Q: What are the two sequences?

A: The target, a cyclin from Euryarchaeota: MAADRLDLGNEARSRARDIFLSTVPDEARSKRATLAASLYVGALVAGEQQSQGTVADAVGVSRLSVQQRWKEQLEAAGLEPPDW

The starting nanobody: QVQLVESGGGLVQPGGSLRLSCAASGFTNNLYVLGWFRQDPGKEREFVAALDILFGTTAYADSVKGRFTISRDNAKNTLYLQMNNPKPEDTAVYYCARGGRNRRPSSPEGYDYWGQGTQVTVSS

Computed backbone of the complex, before any changes:
């Protein structure tokens, strides 16, 4: 549903799903925040970057929820800041 | 096809400023680094600056730190090099390049795609 509202392509959706499933918490509130960050990162990696606010609105969480989590989700996907 | 096209080169006076642009197209994801290199005839390409697209991390050659700034406009897929306080030794052909994230940003061998270059001449 949120991926449809964001008009995301298949690669962005697949990356977001994999990140989400590998990091999903037990708590329901945390699940939506984790989903939003996973969608943001999946879109970012796939070249379909959306604003944090746009993703947050599509999921029904605050923009801060995405901002606080998106780097963790990149790292969960095996992507790290370069060492330079 | 990946294409990189530089523009904005020309003649600039020492102490002035010039902004180079690189129009980038044909990319299918953000798993890459964009960089600027420069070259004098008969010499190897010299690293100037690099930008990691995912994290926004930057690197600069010591010779340009504090004077040049690399940046990117996501909406336009355009890479910039802001050249402040240029010196005669900055005279060169400037190249935009794209390469892998797990490579040393200063090594030309880590870059798979190159533009055709734009000449910058800093008058003496």
């Amino acid at each position: 549903m949120a991926a449809d509202r964001l008009d995301l392509g298949n690669e962005a959706r697949s990356r977001a799903r994999d990140i989400f499933l590998s990091t999903v918490p037990d708590e329901a509130r945390s699940k939506r925040a984790t989903l939003a960050a996973s969608l943001y990162v999946g879109a970012l990696v796939a070249g379909e970057q959306q604003s944090q606010g746009t993703v947050a609105d599509a999921v029904g969480v605050s923009r801060l929820s995405v901002q606080q989590r998106w780097k963790e989700q990149l790292e969960a996907a095996g992507l790290e800041p370069p060492d330079w | 096809q990946v294409q990189l096209v530089e523009s904005g080169g020309g003649l600039v006076q020492p102490g002035g400023s010039l902004r180079l642009s690189c129009a980038a197209s044909g990319f299918t994801n953000n798993l890459y680094v964009l960089g600027w290199f420069r070259q004098d005839p008969g010499k190897e390409r010299e690293f100037v600056a690099a930008l990691d697209i995912l994290f926004g991390t930057t690197a600069y050659a010591d010779s340009v730190k504090g004077r040049f700034t690399i940046s990117r406009d996501n909406a336009k897929n355009t890479l910039y090099l802001q050249m402040n306080n240029p010196k005669p030794e900055d005279t060169a052909v400037y190249y935009c390049a794209r390469g892998g994230r797990n490579r040393r940003p200063s090594s030309p061998e880590g870059y798979d795609y190159w533009g055709q270059g734009t000449q910058v001449t800093v008058s003496s």

Numbering is sequential along each chain, with no antibody scheme. All structures and binding effects here are computed, not measured.

Q: What is the site like?

A: The target presents hydrophobic L44, V45 and L74 on helices, beside a tail running from L79 through E80, P81, P82 and D83 to W84. The nanobody meets this surface with all three CDRs and some framework.

Q: What does A50M/P105F do?

A: The predicted effect is strongly negative. Binder A50 in CDR2 and P105 in CDR3 both rest against target W84. The variant has no reliable pose, but larger side chains plausibly crowd that ring.

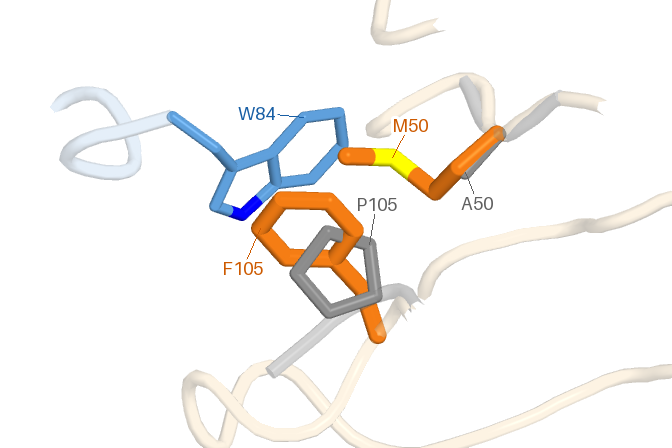
A50M/P105F near target W84, overlaid on the starting pose, with old side chains gray, new ones orange and target residues blue. Here and below, any dashes link polar atoms that lie close in one sampled model; some don't hold up in repeat predictions, and the text doesn't count them.

Q: And L31V/V33D, in CDR1?

A: It ranks lower than the start. Binder L31 touches target V45 and L79, and V33 touches W84. The new placement is uncertain; valine may fall short, and aspartate puts charge against an aromatic face.

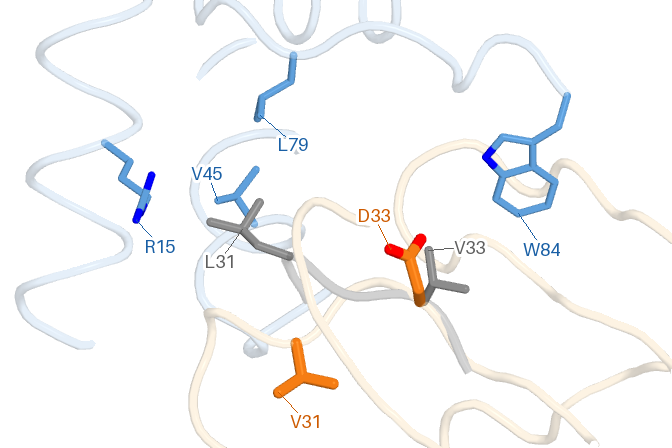
L31V/V33D on the starting pose, with target R15, V45, L79 and W84.

Q: How does N30I/T57F fare?

A: Predicted affinity is lower. Binder N30 hydrogen-bonds to the backbone of target L44 and V45, while T57 lies against P82 and W84. With no dependable model, either isoleucine's lack of a polar group or phenylalanine's bulk could be responsible.

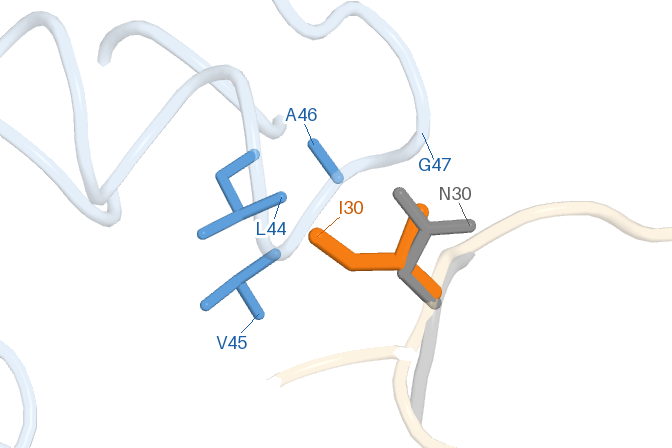
N30I on the starting pose, with target L44 through G47.

Q: What about N29S/F55W?

A: It comes out ahead in the prediction and becomes the current lead. Serine only grazes target V45, A46 and G47, where asparagine leaned on A46. In CDR2, tryptophan keeps phenylalanine's contacts with target L74, E80, P81 and P82, reaches K71 and E75, and hydrogen-bonds to the backbone of L79 and E80. Framework N74 also settles against target Q49. The larger ring and its NH are a likely explanation, though neither mutation appears alone.

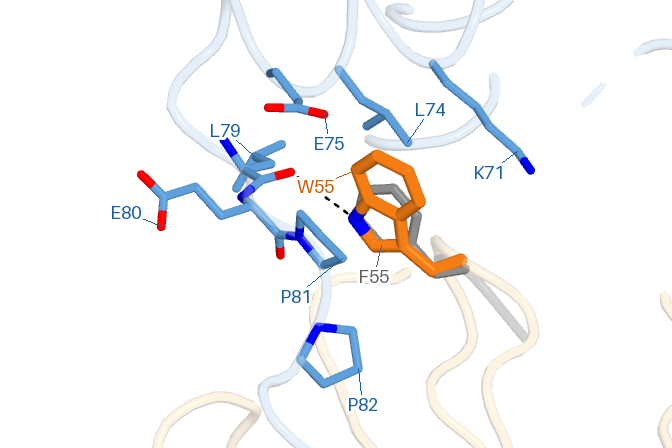
F55W with target K71, L74, E75 and L79 through P82.

Q: What happens with W55Q/A59F?

A: It ranks far lower than the current lead, and its pose is unresolved. Glutamine can hydrogen-bond but lacks the broad ring of binder W55. Phenylalanine may also overfill the spot where CDR2's A59 meets target W84.

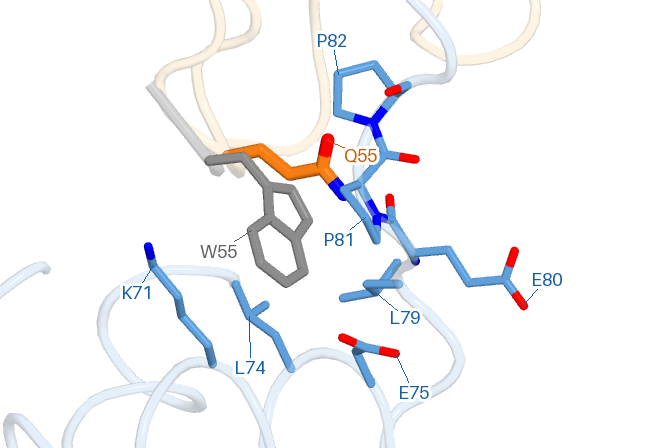
W55Q on the lead's pose, with target K71, L74, E75 and L79 through P82.

Q: And A50I/W55R?

A: Predicted affinity is much lower, with no trustworthy placement. Arginine might seem suited to target E75 and E80, but probably cannot match tryptophan against L74 and the prolines. Isoleucine meanwhile adds branching beside target W84.

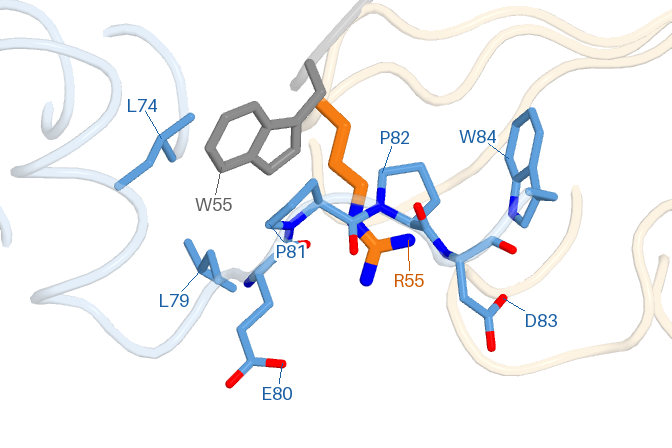
W55R on the lead's pose, with target L74 and L79 through W84.

Q: What does V33I/R101S give?

A: It comes out far behind in the prediction. Binder R101 in CDR3 hydrogen-bonds to the backbone of target E80, which serine is probably too short to reach. Isoleucine enlarges a contact with W84. The model is too uncertain to separate the two.

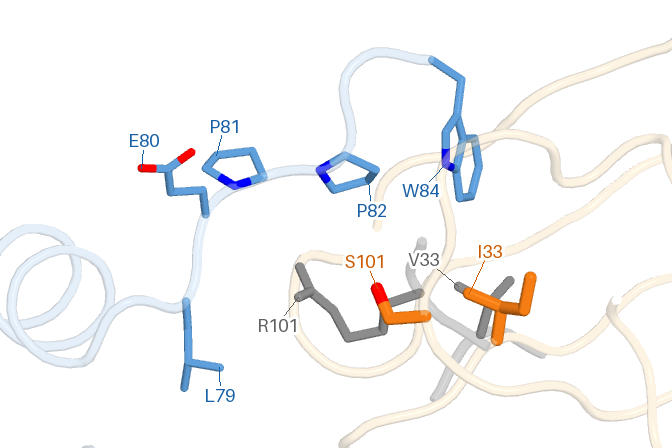
V33I/R101S with target L79 through P82 and W84.

Q: How about D52T/A59P, in CDR2?

A: The predicted effect is sharply negative. Binder D52 touches target P82 and W84, and A59 touches W84. No clear pose emerges; threonine removes a charge, and proline may distort the binder's strand.

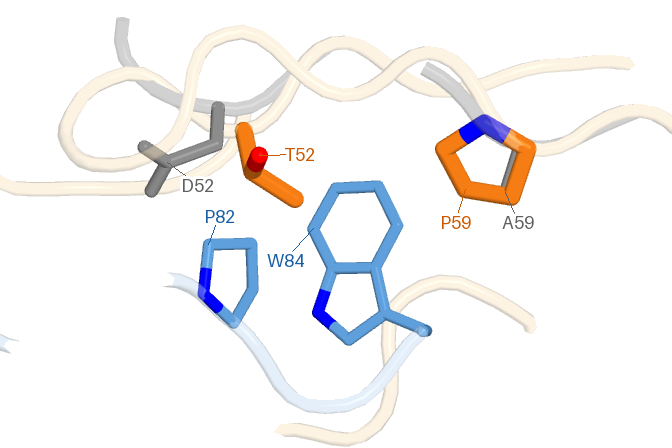
D52T/A59P on the lead's pose, with target P82 and W84.

Q: And D52E/S107P?

A: This ranks higher, and both mutations join the current lead. Glutamate touches target P82 and W84 just as aspartate does, and CDR3 position 107 makes no lasting contact either way. The contacts leave the gain unexplained, though proline might stiffen the loop.

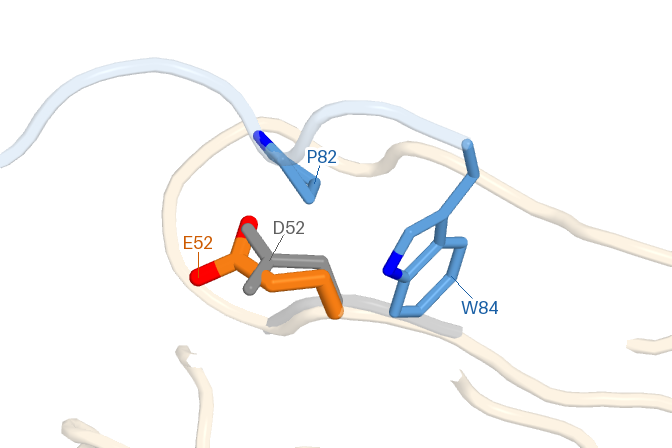
D52E with target P82 and W84.

Q: What does T28D/G100S do?

A: The predicted effect is about neutral, so the current lead stays. Either residue at CDR1 position 28 only brushes target E11 and A46, and CDR3 position 100 has no persistent contact.

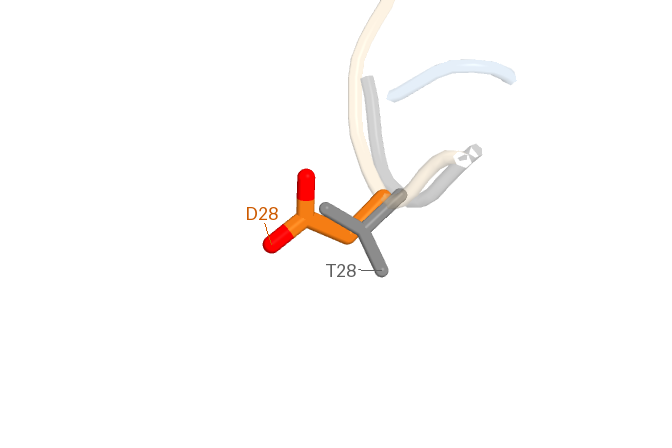
T28D, with no target residue near enough to draw.

Q: What about L54K/R103G?

A: Predicted affinity is far lower, and the pose is doubtful. Binder L54 in CDR2 nestles among target L44, V45, L74 and L79, where burying a lysine should be costly. R103 merely skims target W84, but glycine could loosen CDR3.

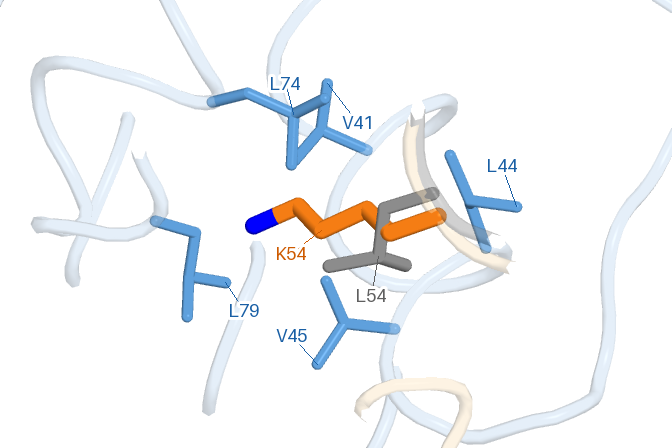
L54K on the lead's pose, with target V41, L44, V45, L74 and L79.

Q: And L31R/W55L?

A: It ranks much lower, without a credible pose. Arginine brings charge to the binder's contact with target V45 and L79. Leucine keeps position 55 hydrophobic but gives up tryptophan's reach and NH.

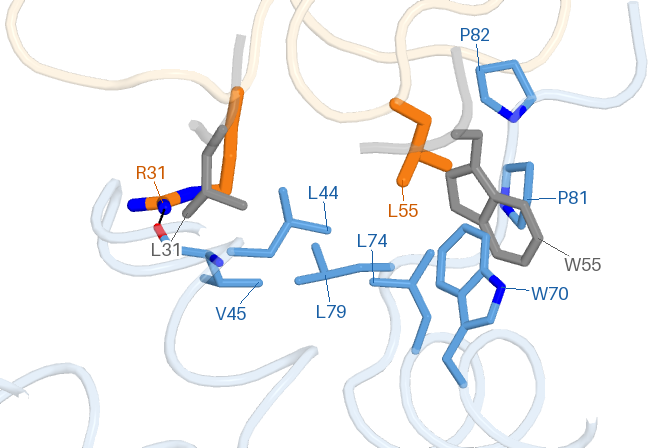
L31R/W55L with target L44, V45, W70, L74, L79, P81 and P82.

Q: How does E52W/W55E compare?

A: The prediction puts it far behind, and the arrangement is unclear. Swapping these binder residues may crowd target P82 and W84 with a ring, while leaving a carboxylate near acidic E75 and E80.

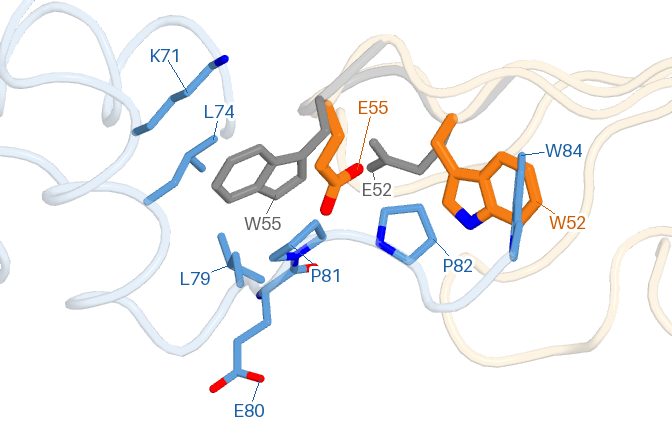
E52W/W55E on the lead's pose, with target K71, L74, L79 through P82 and W84.

Q: What of S29R/P105G?

A: Its predicted effect is heavily negative, with no firm placement. Arginine may not fit where binder S29 skims target V45 through G47. Glycine removes the proline ring that meets W84 and probably makes CDR3 floppier.

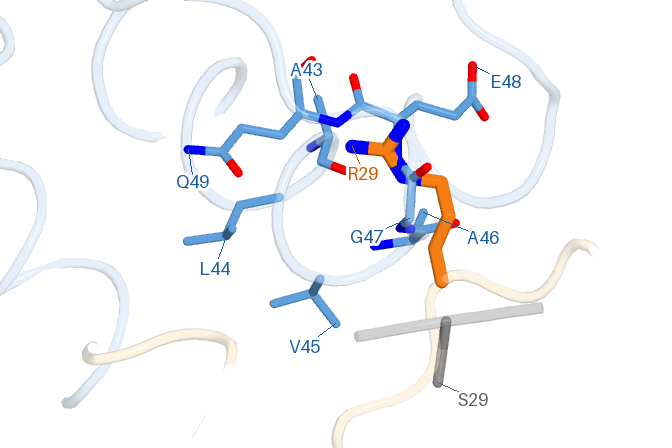
S29R on the lead's pose, with target A43 through Q49.

Q: And L31D/A50L?

A: Predicted affinity is again much lower. The pose is unreliable, but aspartate is a poor partner for target V45 and L79, and leucine may need more room than binder A50 has beside W84.

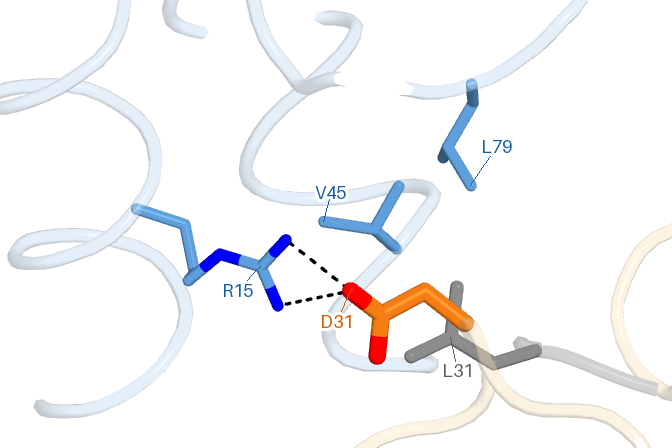
L31D with target R15, V45 and L79.

Q: What does T28V/W55I do?

A: It ranks far lower and has no convincing pose. Binder T28 is peripheral, so suspicion falls on isoleucine, which is unlikely to span target K71, L74, E75 and the tail as tryptophan does.

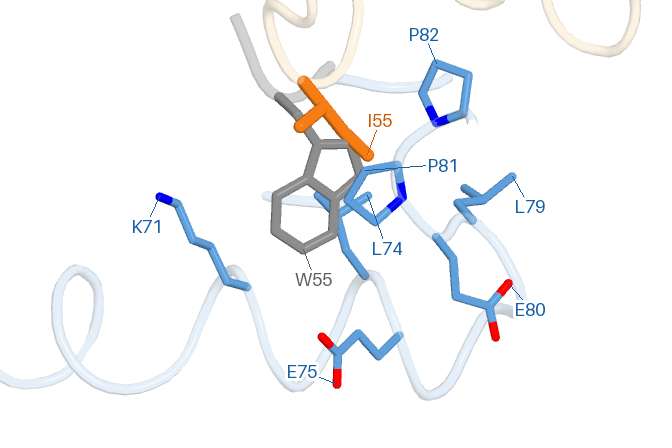
W55I with target K71, L74, E75 and L79 through P82.

Q: How about T28D/R103A?

A: The predicted effect is positive, making this the current lead. Binder position 28 still grazes target E11 and A46, and 103 still grazes W84, so contacts offer no explanation. T28D is about neutral alongside G100S, which hints at R103A without isolating it.

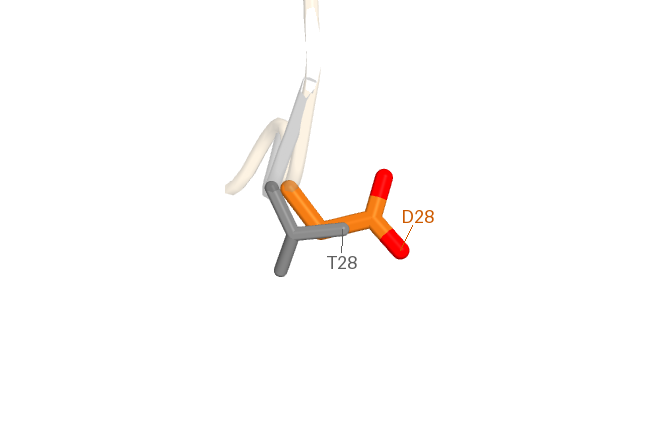
T28D, with no target residue within drawing range.

Q: And E52Y/L54K?

A: It comes out far behind in the prediction, its placement uncertain. Lysine again introduces charge among target L44, V45, L74 and L79, and tyrosine adds bulk beside P82 and W84.

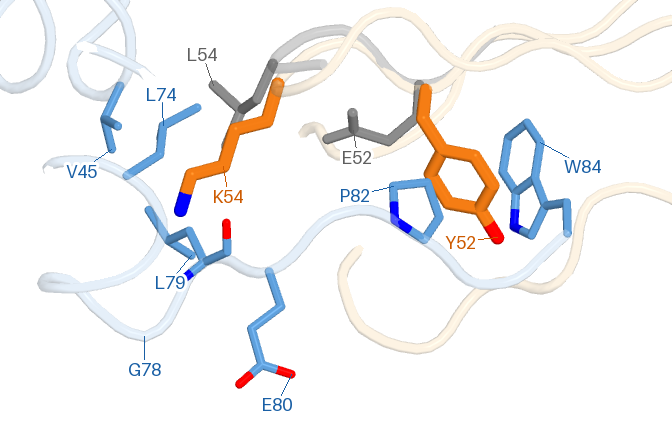
E52Y/L54K on the lead's pose, with target V45, L74, G78, L79, E80, P82 and W84.

Q: Which design ranks best overall?

A: The one carrying T28D/N29S/D52E/F55W/R103A/S107P: QVQLVESGGGLVQPGGSLRLSCAASGFDSNLYVLGWFRQDPGKEREFVAALEILWGTTAYADSVKGRFTISRDNAKNTLYLQMNNPKPEDTAVYYCARGGRNARPSPPEGYDYWGQGTQVTVSS

Its predicted affinity is far higher than the start's, with moderate confidence in the interface. In this model, binder W55 keeps its hydrogen bond to the backbone of target L79 but not E80, and binder R104 forms a salt bridge with target D83.

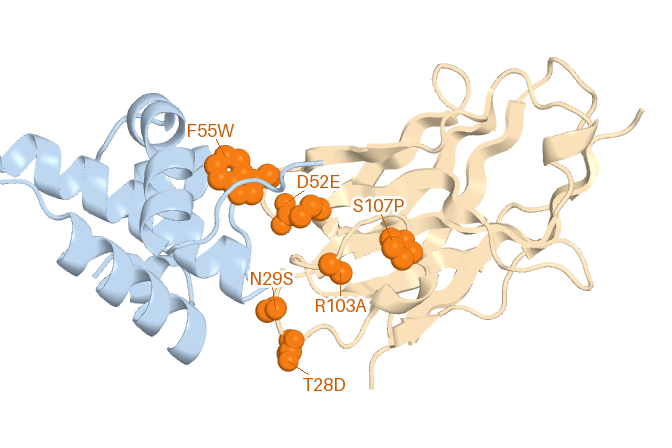
The final complex, target pale blue and binder pale orange, with side chains that differ from the start as orange spheres.

Q: What does this target want from a binder?

A: The predictions favor tryptophan at binder position 55, bridging the target's helix and tail, and leucines at 31 and 54 against its hydrophobic patch. Around target W84 they favor compact V33, A50, T57, A59 and P105, with glutamate at 52. Binder N30 and R101 supply hydrogen bonds to the target's backbone, N74 meets target Q49, and R104 pairs with D83.

They disfavor variants that put charge at 31 or 54, add bulk around target W84, or replace W55 with a nonaromatic residue. Because mutations come in pairs, each of these preferences is an inference.